The target is the RNase III domain of Ribonuclease 3 from Xylella fastidiosa.

Target sequence: ASDYQQRIGYVFTDPSLLLQALRHRSAGTPHNERLEFLGDSVVNLLIAEALFQRWPRADEGALTRARSELVRETSLASIARTMQLGEQLILGPGELKSGGHRRDSILADAVEAVIAAIYLDAD

Starting antibody Fv, each chain numbered sequentially: VH: EVQLVQSGAEVKKPGASVKVSCKASGYTSGFYSMHWVRQAPGQGLEWIGGIITDSGDTIYRRKFQGRVTMTADTSTSTVYMELSSLRSEDTAVYYCARFEIVSPAYWGQGTLVTVSS VL: DVQVTQSPSSLSASVGDRVTITCRSSQSVTLQFLYNFLSWYLHKPGKAPQLLIYEASKRASGVPDRFSGSGSGTDFTLTISSLQPEDFATYYCMQDVTWPVTFGQGTKVEIK

Modelled complex:
Amino acid sequence: ASDYQQRIGYVFTDPSLLLQALRHRSAGTPHNERLEFLGDSVVNLLIAEALFQRWPRADEGALTRARSELVRETSLASIARTMQLGEQLILGPGELKSGGHRRDSILADAVEAVIAAIYLDAD
Amino acid sequence: EVQLVQSGAEVKKPGASVKVSCKASGYTSGFYSMHWVRQAPGQGLEWIGGIITDSGDTIYRRKFQGRVTMTADTSTSTVYMELSSLRSEDTAVYYCARFEIVSPAYWGQGTLVTVSS
Amino acid sequence: DVQVTQSPSSLSASVGDRVTITCRSSQSVTLQFLYNFLSWYLHKPGKAPQLLIYEASKRASGVPDRFSGSGSGTDFTLTISSLQPEDFATYYCMQDVTWPVTFGQGTKVEIK
Repeated sequence: ASDYQQRIGYVFTDPSLLLQALRHRSAGTPHNERLEFLGDSVVNLLIAEALFQRWPRADEGALTRARSELVRETSLASIARTMQLGEQLILGPGELKSGGHRRDSILADAVEAVIAAIYLDAD
Repeated sequence: EVQLVQSGAEVKKPGASVKVSCKASGYTSGFYSMHWVRQAPGQGLEWIGGIITDSGDTIYRRKFQGRVTMTADTSTSTVYMELSSLRSEDTAVYYCARFEIVSPAYWGQGTLVTVSS
Repeated sequence: DVQVTQSPSSLSASVGDRVTITCRSSQSVTLQFLYNFLSWYLHKPGKAPQLLIYEASKRASGVPDRFSGSGSGTDFTLTISSLQPEDFATYYCMQDVTWPVTFGQGTKVEIK
């Protein structure tokens, strides 16, 4: 976990937030679903702000299409793989055996959860 | 797969203008911008400017501001770059490129523009 | 504006050598710590630039495994694990996190 904080470039004041963000519901509580809920909003806000500043004269439709590409499940899962997040996930035995550490939906949710954890920790 | 095909080589005299076209074919559904990049002999790659085809917004590198105009014709999937008041230093191969926000970029074959008296 | 600087400007290497080229940006090219808008290109005279690596570390379609990219923020590296004769070319890094888009000055790789 501390190696991983250096890899993502953020060191937690409360490391339990990171552990929660990495725990799939199959591995018990506290799992990451509430963090994923918050993280969905935080990711959308961060990306929208960046696009708004980057393309100040693009219309709302263009900005919405660009944001959709950056925040969709496959894109977030790709980010998770670049971050080597799958190896850090805490999965129940059955989920791990079925390859959950490589599944797009689990990886994307975990990215959102980690972002929410950072958001809360840095508050 | 997107293919970008540019217009042919041009020979111009100093003070003239040149207009290079770049026609896209193939299919993709992503958000993208179109760009022009040149390479003069013995030099590196130099970005000239870009256009967001959805809105028509353009941004040009400062050194080309006032001499370059980029336009898009969405009905023919073609973008254009016009460079005016040509000088011998403008001799270069001019490339169009399509940059997608989460996908790889696509490049045209290049158009040699030669400016000589 | 964001400037990118490559090192070295040129190098000579033999077939089979490991080659490393670095790119440093004047500002972070990482969008909201999620996306690295840094790409690597190979360019040979008379041909269009060929994309090798996008998003700092992803190989473009058809690019051999010997090419890899790494880095984030301001410091990036292109590695060719075992140089081949066809890899003689000039290599460029490029940022497009913000406009104007900028290229490094290029690294010319010559085969001994």

All structures and binding outcomes here were predicted, and none were measured.

## Candidate 1

Light-chain Phe37 to Trp, in CDR-L1, was predicted to favor binding. Phe37 had no steady target contact, whereas Trp packed against target Arg54 and Leu70. The larger ring probably bridged a gap that Phe could not, and this candidate became the parent.

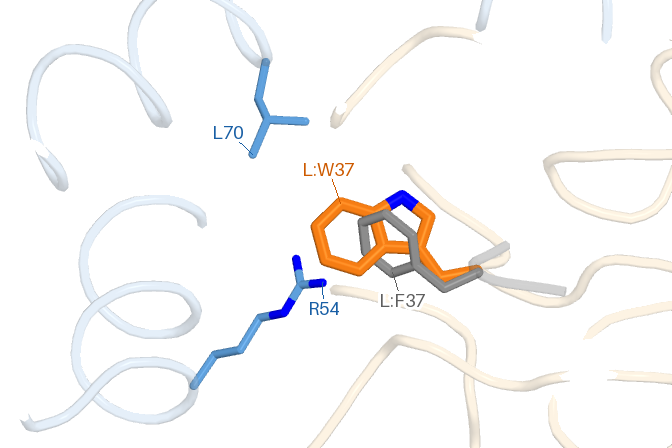
Light-chain Phe37 to Trp, with the old side chain gray, the new one orange, and target Arg54 and Leu70 blue. The close-ups each come from a single predicted structure, whose polar contacts are dashed; only those that persist from model to model count as bonds in the text.

## Candidate 2

Heavy-chain Ile101 to Leu (CDR-H3) with light-chain Trp99 to Phe (CDR-L3) had roughly no predicted effect, so the parent stayed. Leu kept target Leu70 but lost Trp55 and Glu69, while Phe kept target Trp55 and added Arg54. Gains and losses may have cancelled.

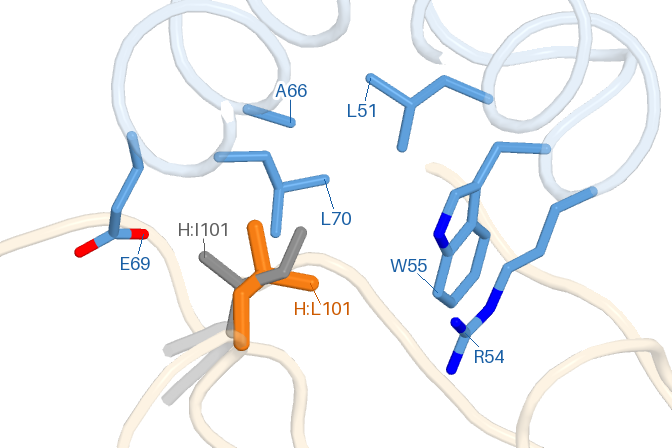
Heavy-chain Ile101 to Leu, near target Trp55, Glu69 and Leu70.

## Candidate 3

With heavy-chain Ile52 to His, in CDR-H2, predicted affinity was far below the parent's. Ile had only grazed target Ala58, and the variant could not be placed reliably. A polar ring may fit poorly there, but so light a contact hardly explains the loss.

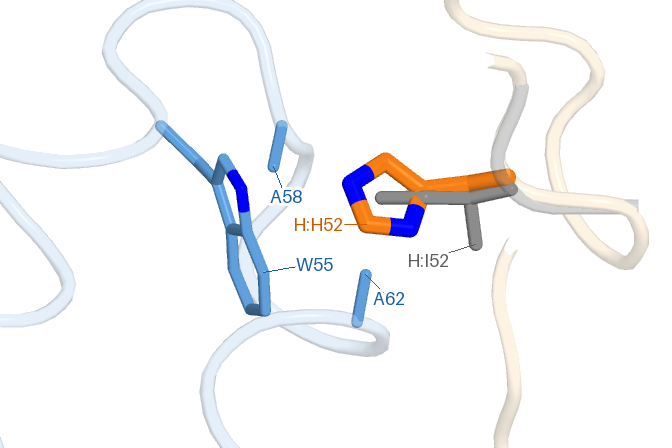
Heavy-chain Ile52 to His, overlaid on the parent's pose, with target Trp55, Ala58 and Ala62.

## Candidate 4

Heavy-chain Ile52 to Trp plus light-chain Lys58 to Ser (CDR-L2) was predicted to make the antibody stick far less tightly. No dependable pose emerged. Trp may have crowded target Ala58, and Ser was probably too short to keep Lys58's hydrogen bond to target Ser78.

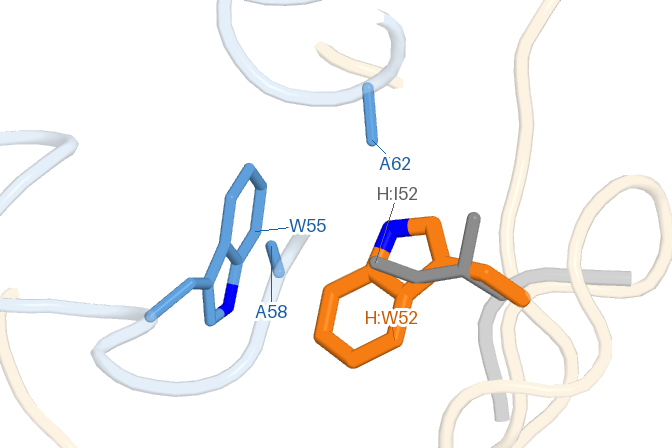
Heavy-chain Ile52 to Trp, overlaid on the parent's pose, with target Trp55, Ala58 and Ala62.

## Candidate 5

Light-chain Leu34 to Ala, in CDR-L1, strongly disfavored predicted binding. Leu had rested against target Ile47, Ile79 and Ile115, and the variant had no convincing placement. A lone methyl group likely left that hydrophobic patch unfilled.

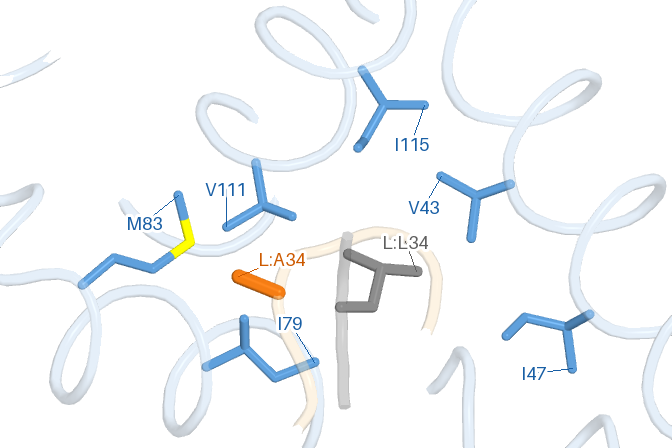
Light-chain Leu34 to Ala, overlaid on the parent's pose, with target Ile47, Ile79 and Ile115.

## Candidate 6

The computed effect of light-chain Trp37 to Phe with light-chain Trp99 to His was unfavorable. Phe lost target Leu70 and only brushed Arg54. His kept target Trp55, packed against Arg54 and hydrogen-bonded to its backbone. Undoing the first edit could explain the decline, so His was not necessarily at fault.

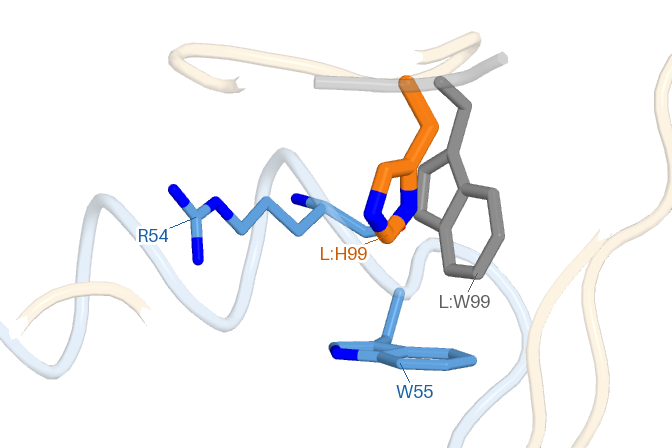
Light-chain Trp99 to His, beside target Arg54 and Trp55.

## Candidate 7

Heavy-chain Gly30 to Ala, in CDR-H1, gave lower modelled affinity than the parent. Both residues merely skimmed target Glu69, so the contacts offered no explanation. The loop may need glycine's backbone freedom.

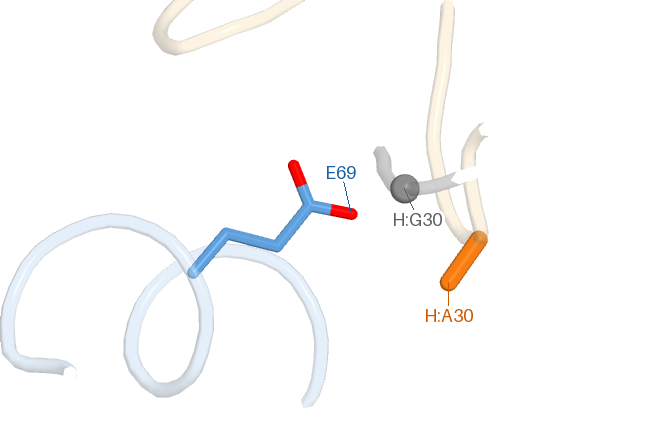
Heavy-chain Gly30 to Ala, beside target Glu69.

## Candidate 8

Light-chain Lys58 to Ser with light-chain Trp99 to Glu greatly loosened the predicted grip. The old residues had hydrogen-bonded to target Ser78 and packed against target Trp55, respectively, while the variant's pose was uncertain. Losing that bond or replacing an aromatic ring with a charge could each have hurt.

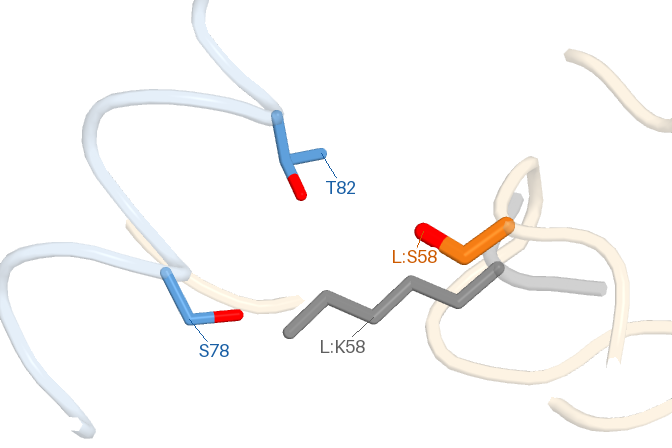
Light-chain Lys58 to Ser, overlaid on the parent's pose, with target Ser78 and Thr82.

## Candidate 9

Heavy-chain Ile52 to Met with light-chain Trp37 to Phe heavily disfavored modelled binding, leaving no trustworthy pose. The reversion presumably sacrificed packing against target Arg54 and Leu70. Flexible Met may also have replaced branched Ile poorly near target Ala58, though it was not tested alone.

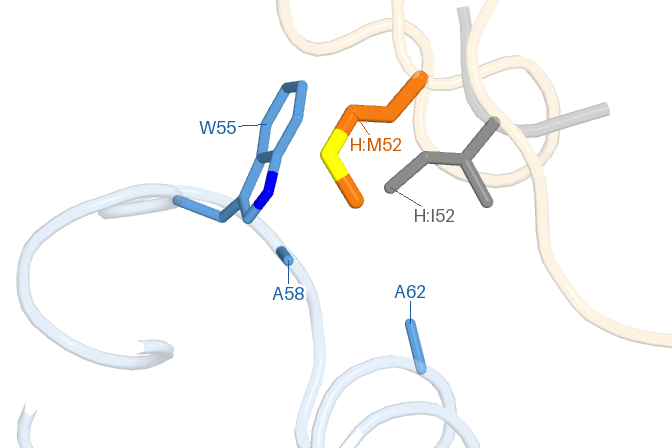
Heavy-chain Ile52 to Met, near target Trp55, Ala58 and Ala62.

## Candidate 10

The predicted effect of heavy-chain Asp54 to Trp, in CDR-H2, was very unfavorable. Asp had formed a salt bridge with target Arg65, which a bulky neutral ring cannot do. That may be why the variant found no clear placement.

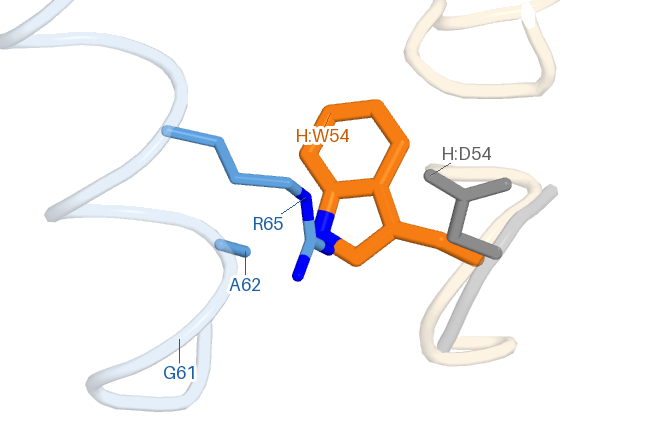
Heavy-chain Asp54 to Trp, overlaid on the parent's pose, with target Ala62 and Arg65.

## Candidate 11

With heavy-chain Phe31 to Arg (CDR-H1) and light-chain Leu31 to Phe (CDR-L1), expected affinity fell far below the parent's. Heavy-chain Phe31 had packed against target Trp55, Arg65, Ala66 and Glu69, with a backbone hydrogen bond to Glu69. Light-chain Leu31 had lain against target Ile47 and Ala50. Without a reliable new pose, repulsion from Arg65 and crowding near Ala50 both remained plausible.

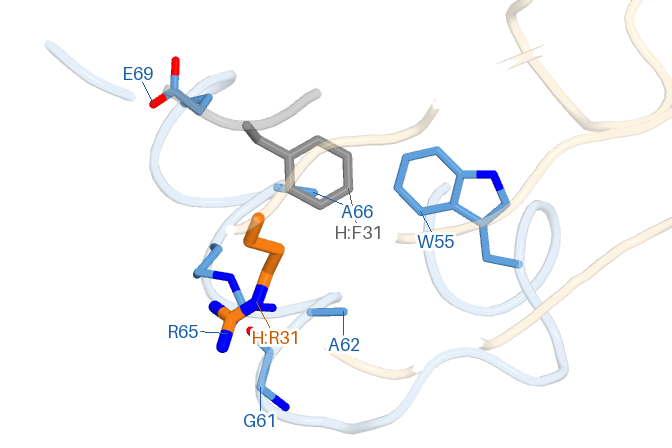
Heavy-chain Phe31 to Arg, overlaid on the parent's pose, with target Trp55, Arg65, Ala66 and Glu69.

## Candidate 12

Light-chain Phe33 to Pro, in CDR-L1, was predicted to make the antibody hold much less tightly. Phe had lightly touched target Ile8, Gly9, Tyr10, Ile115 and Ile118, and the variant's placement was unresolved. Proline may have distorted the loop as well as uncovering a largely hydrophobic surface.

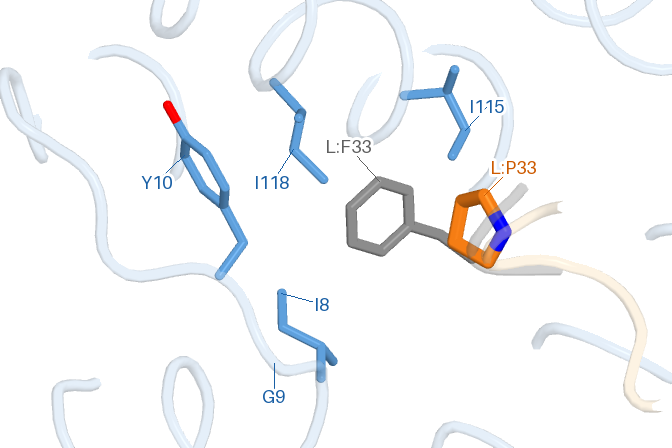
Light-chain Phe33 to Pro, near target Ile8, Ile115 and Ile118.

## Candidate 13

Light-chain Asp96 to Tyr, in CDR-L3, sharply disfavored computed binding. Asp had held target Arg54 through a salt bridge and a backbone hydrogen bond. The Tyr variant had no credible pose, probably reflecting the lost charge pair, the added bulk or both.

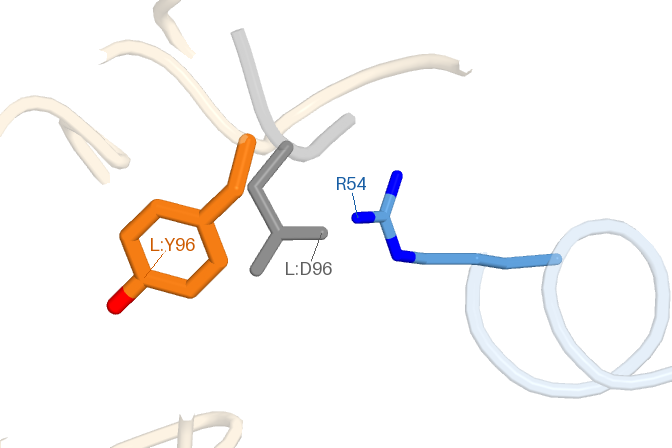
Light-chain Asp96 to Tyr, overlaid on the parent's pose, with target Arg54.

## Candidate 14

Light-chain Val97 to Tyr with light-chain Trp99 to Phe, both in CDR-L3, had a strongly favorable predicted effect and became the parent. Tyr, like Val, only grazed target Arg54, while Phe packed against Arg54 as well as target Trp55. Heavy-chain Ser33 and His35 replaced heavy-chain Phe31 and Ile101 against Trp55, suggesting that the interface had resettled.

Phe99 made the same contacts in candidate 2 without a net gain. The contacts therefore did not explain the size of this improvement, and neither edit can take sole credit.

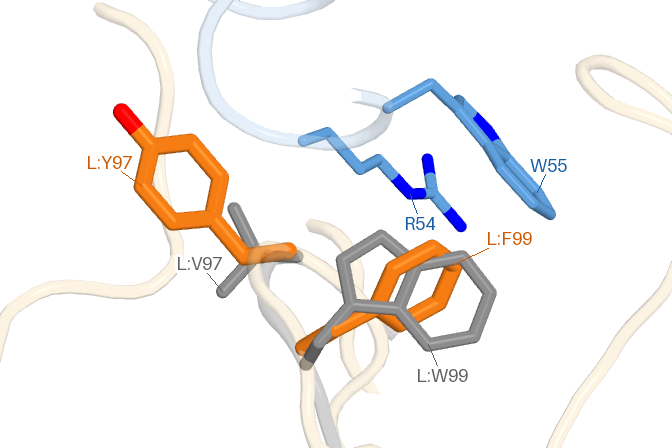
Light-chain Val97 to Tyr and Trp99 to Phe, beside target Arg54 and Trp55.

## Candidate 15

With light-chain Thr98 to Arg and Phe99 to His, predicted affinity was higher than the parent's, and both edits were kept. Thr had lacked a steady contact, whereas the longer Arg packed against target Gln53 and hydrogen-bonded to it. His retained the packing against target Arg54 and Trp55 and added a hydrogen bond to the Arg54 backbone. Either new bond may have helped.

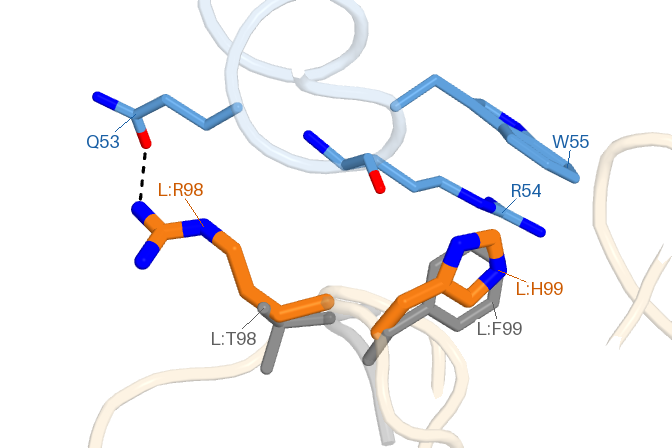
Light-chain Thr98 to Arg and Phe99 to His, beside target Gln53, Arg54 and Trp55.

## Candidate 16

Heavy-chain Asp54 to Glu with light-chain Arg98 to Lys was predicted to leave the antibody sticking about as before, so the parent stayed. Glu preserved the salt bridge to target Arg65, while Lys lost the hydrogen bond to target Gln53 and scarcely reached it. That bond may be dispensable, unless Glu compensated.

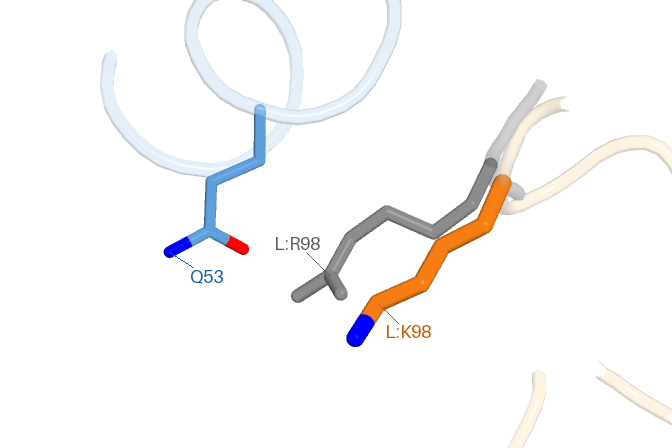
Light-chain Arg98 to Lys, beside target Gln53.

## What the predictions favor

Candidate 15 was best overall, with predicted binding far better than the start's. It carried light-chain Phe37 to Trp, Val97 to Tyr, Thr98 to Arg and Trp99 to His.

Final sequence: VH: EVQLVQSGAEVKKPGASVKVSCKASGYTSGFYSMHWVRQAPGQGLEWIGGIITDSGDTIYRRKFQGRVTMTADTSTSTVYMELSSLRSEDTAVYYCARFEIVSPAYWGQGTLVTVSS VL: DVQVTQSPSSLSASVGDRVTITCRSSQSVTLQFLYNWLSWYLHKPGKAPQLLIYEASKRASGVPDRFSGSGSGTDFTLTISSLQPEDFATYYCMQDYRHPVTFGQGTKVEIK

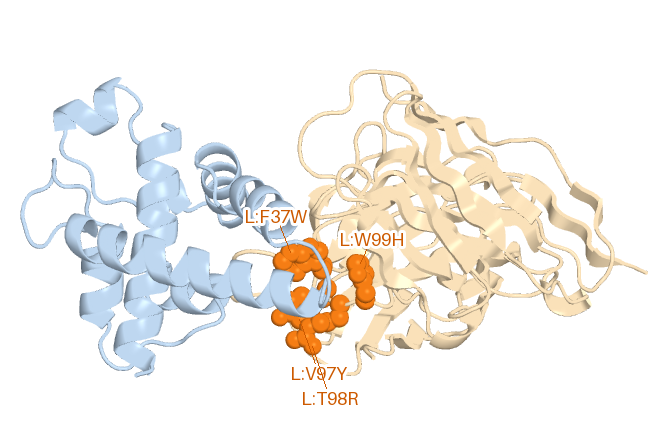
The final complex, with the target pale blue, the antibody pale orange and side chains that differ from the start as orange spheres.

Around target Gln53, Arg54 and Trp55, the predictions favor a light chain with an acid at 96 and a compact ring at 99, alongside Tyr97 and a long basic residue at 98. They also favor light-chain Trp37, although its early contacts were not evident in the final model.

The target's hydrophobic patch around Ile79 and Ile115 appears to want large nonpolar side chains, supplied by light-chain Phe33 and Leu34. On the heavy chain, the models favor Gly30, Phe31 against target Ala66 and Glu69, Ile52 against target Trp55 and Ala62, and an acid at 54 facing target Arg65.

They argue against replacing either acid with an aromatic residue, putting a ring at heavy-chain 52, shrinking light-chain Leu34 or placing proline at light-chain 33.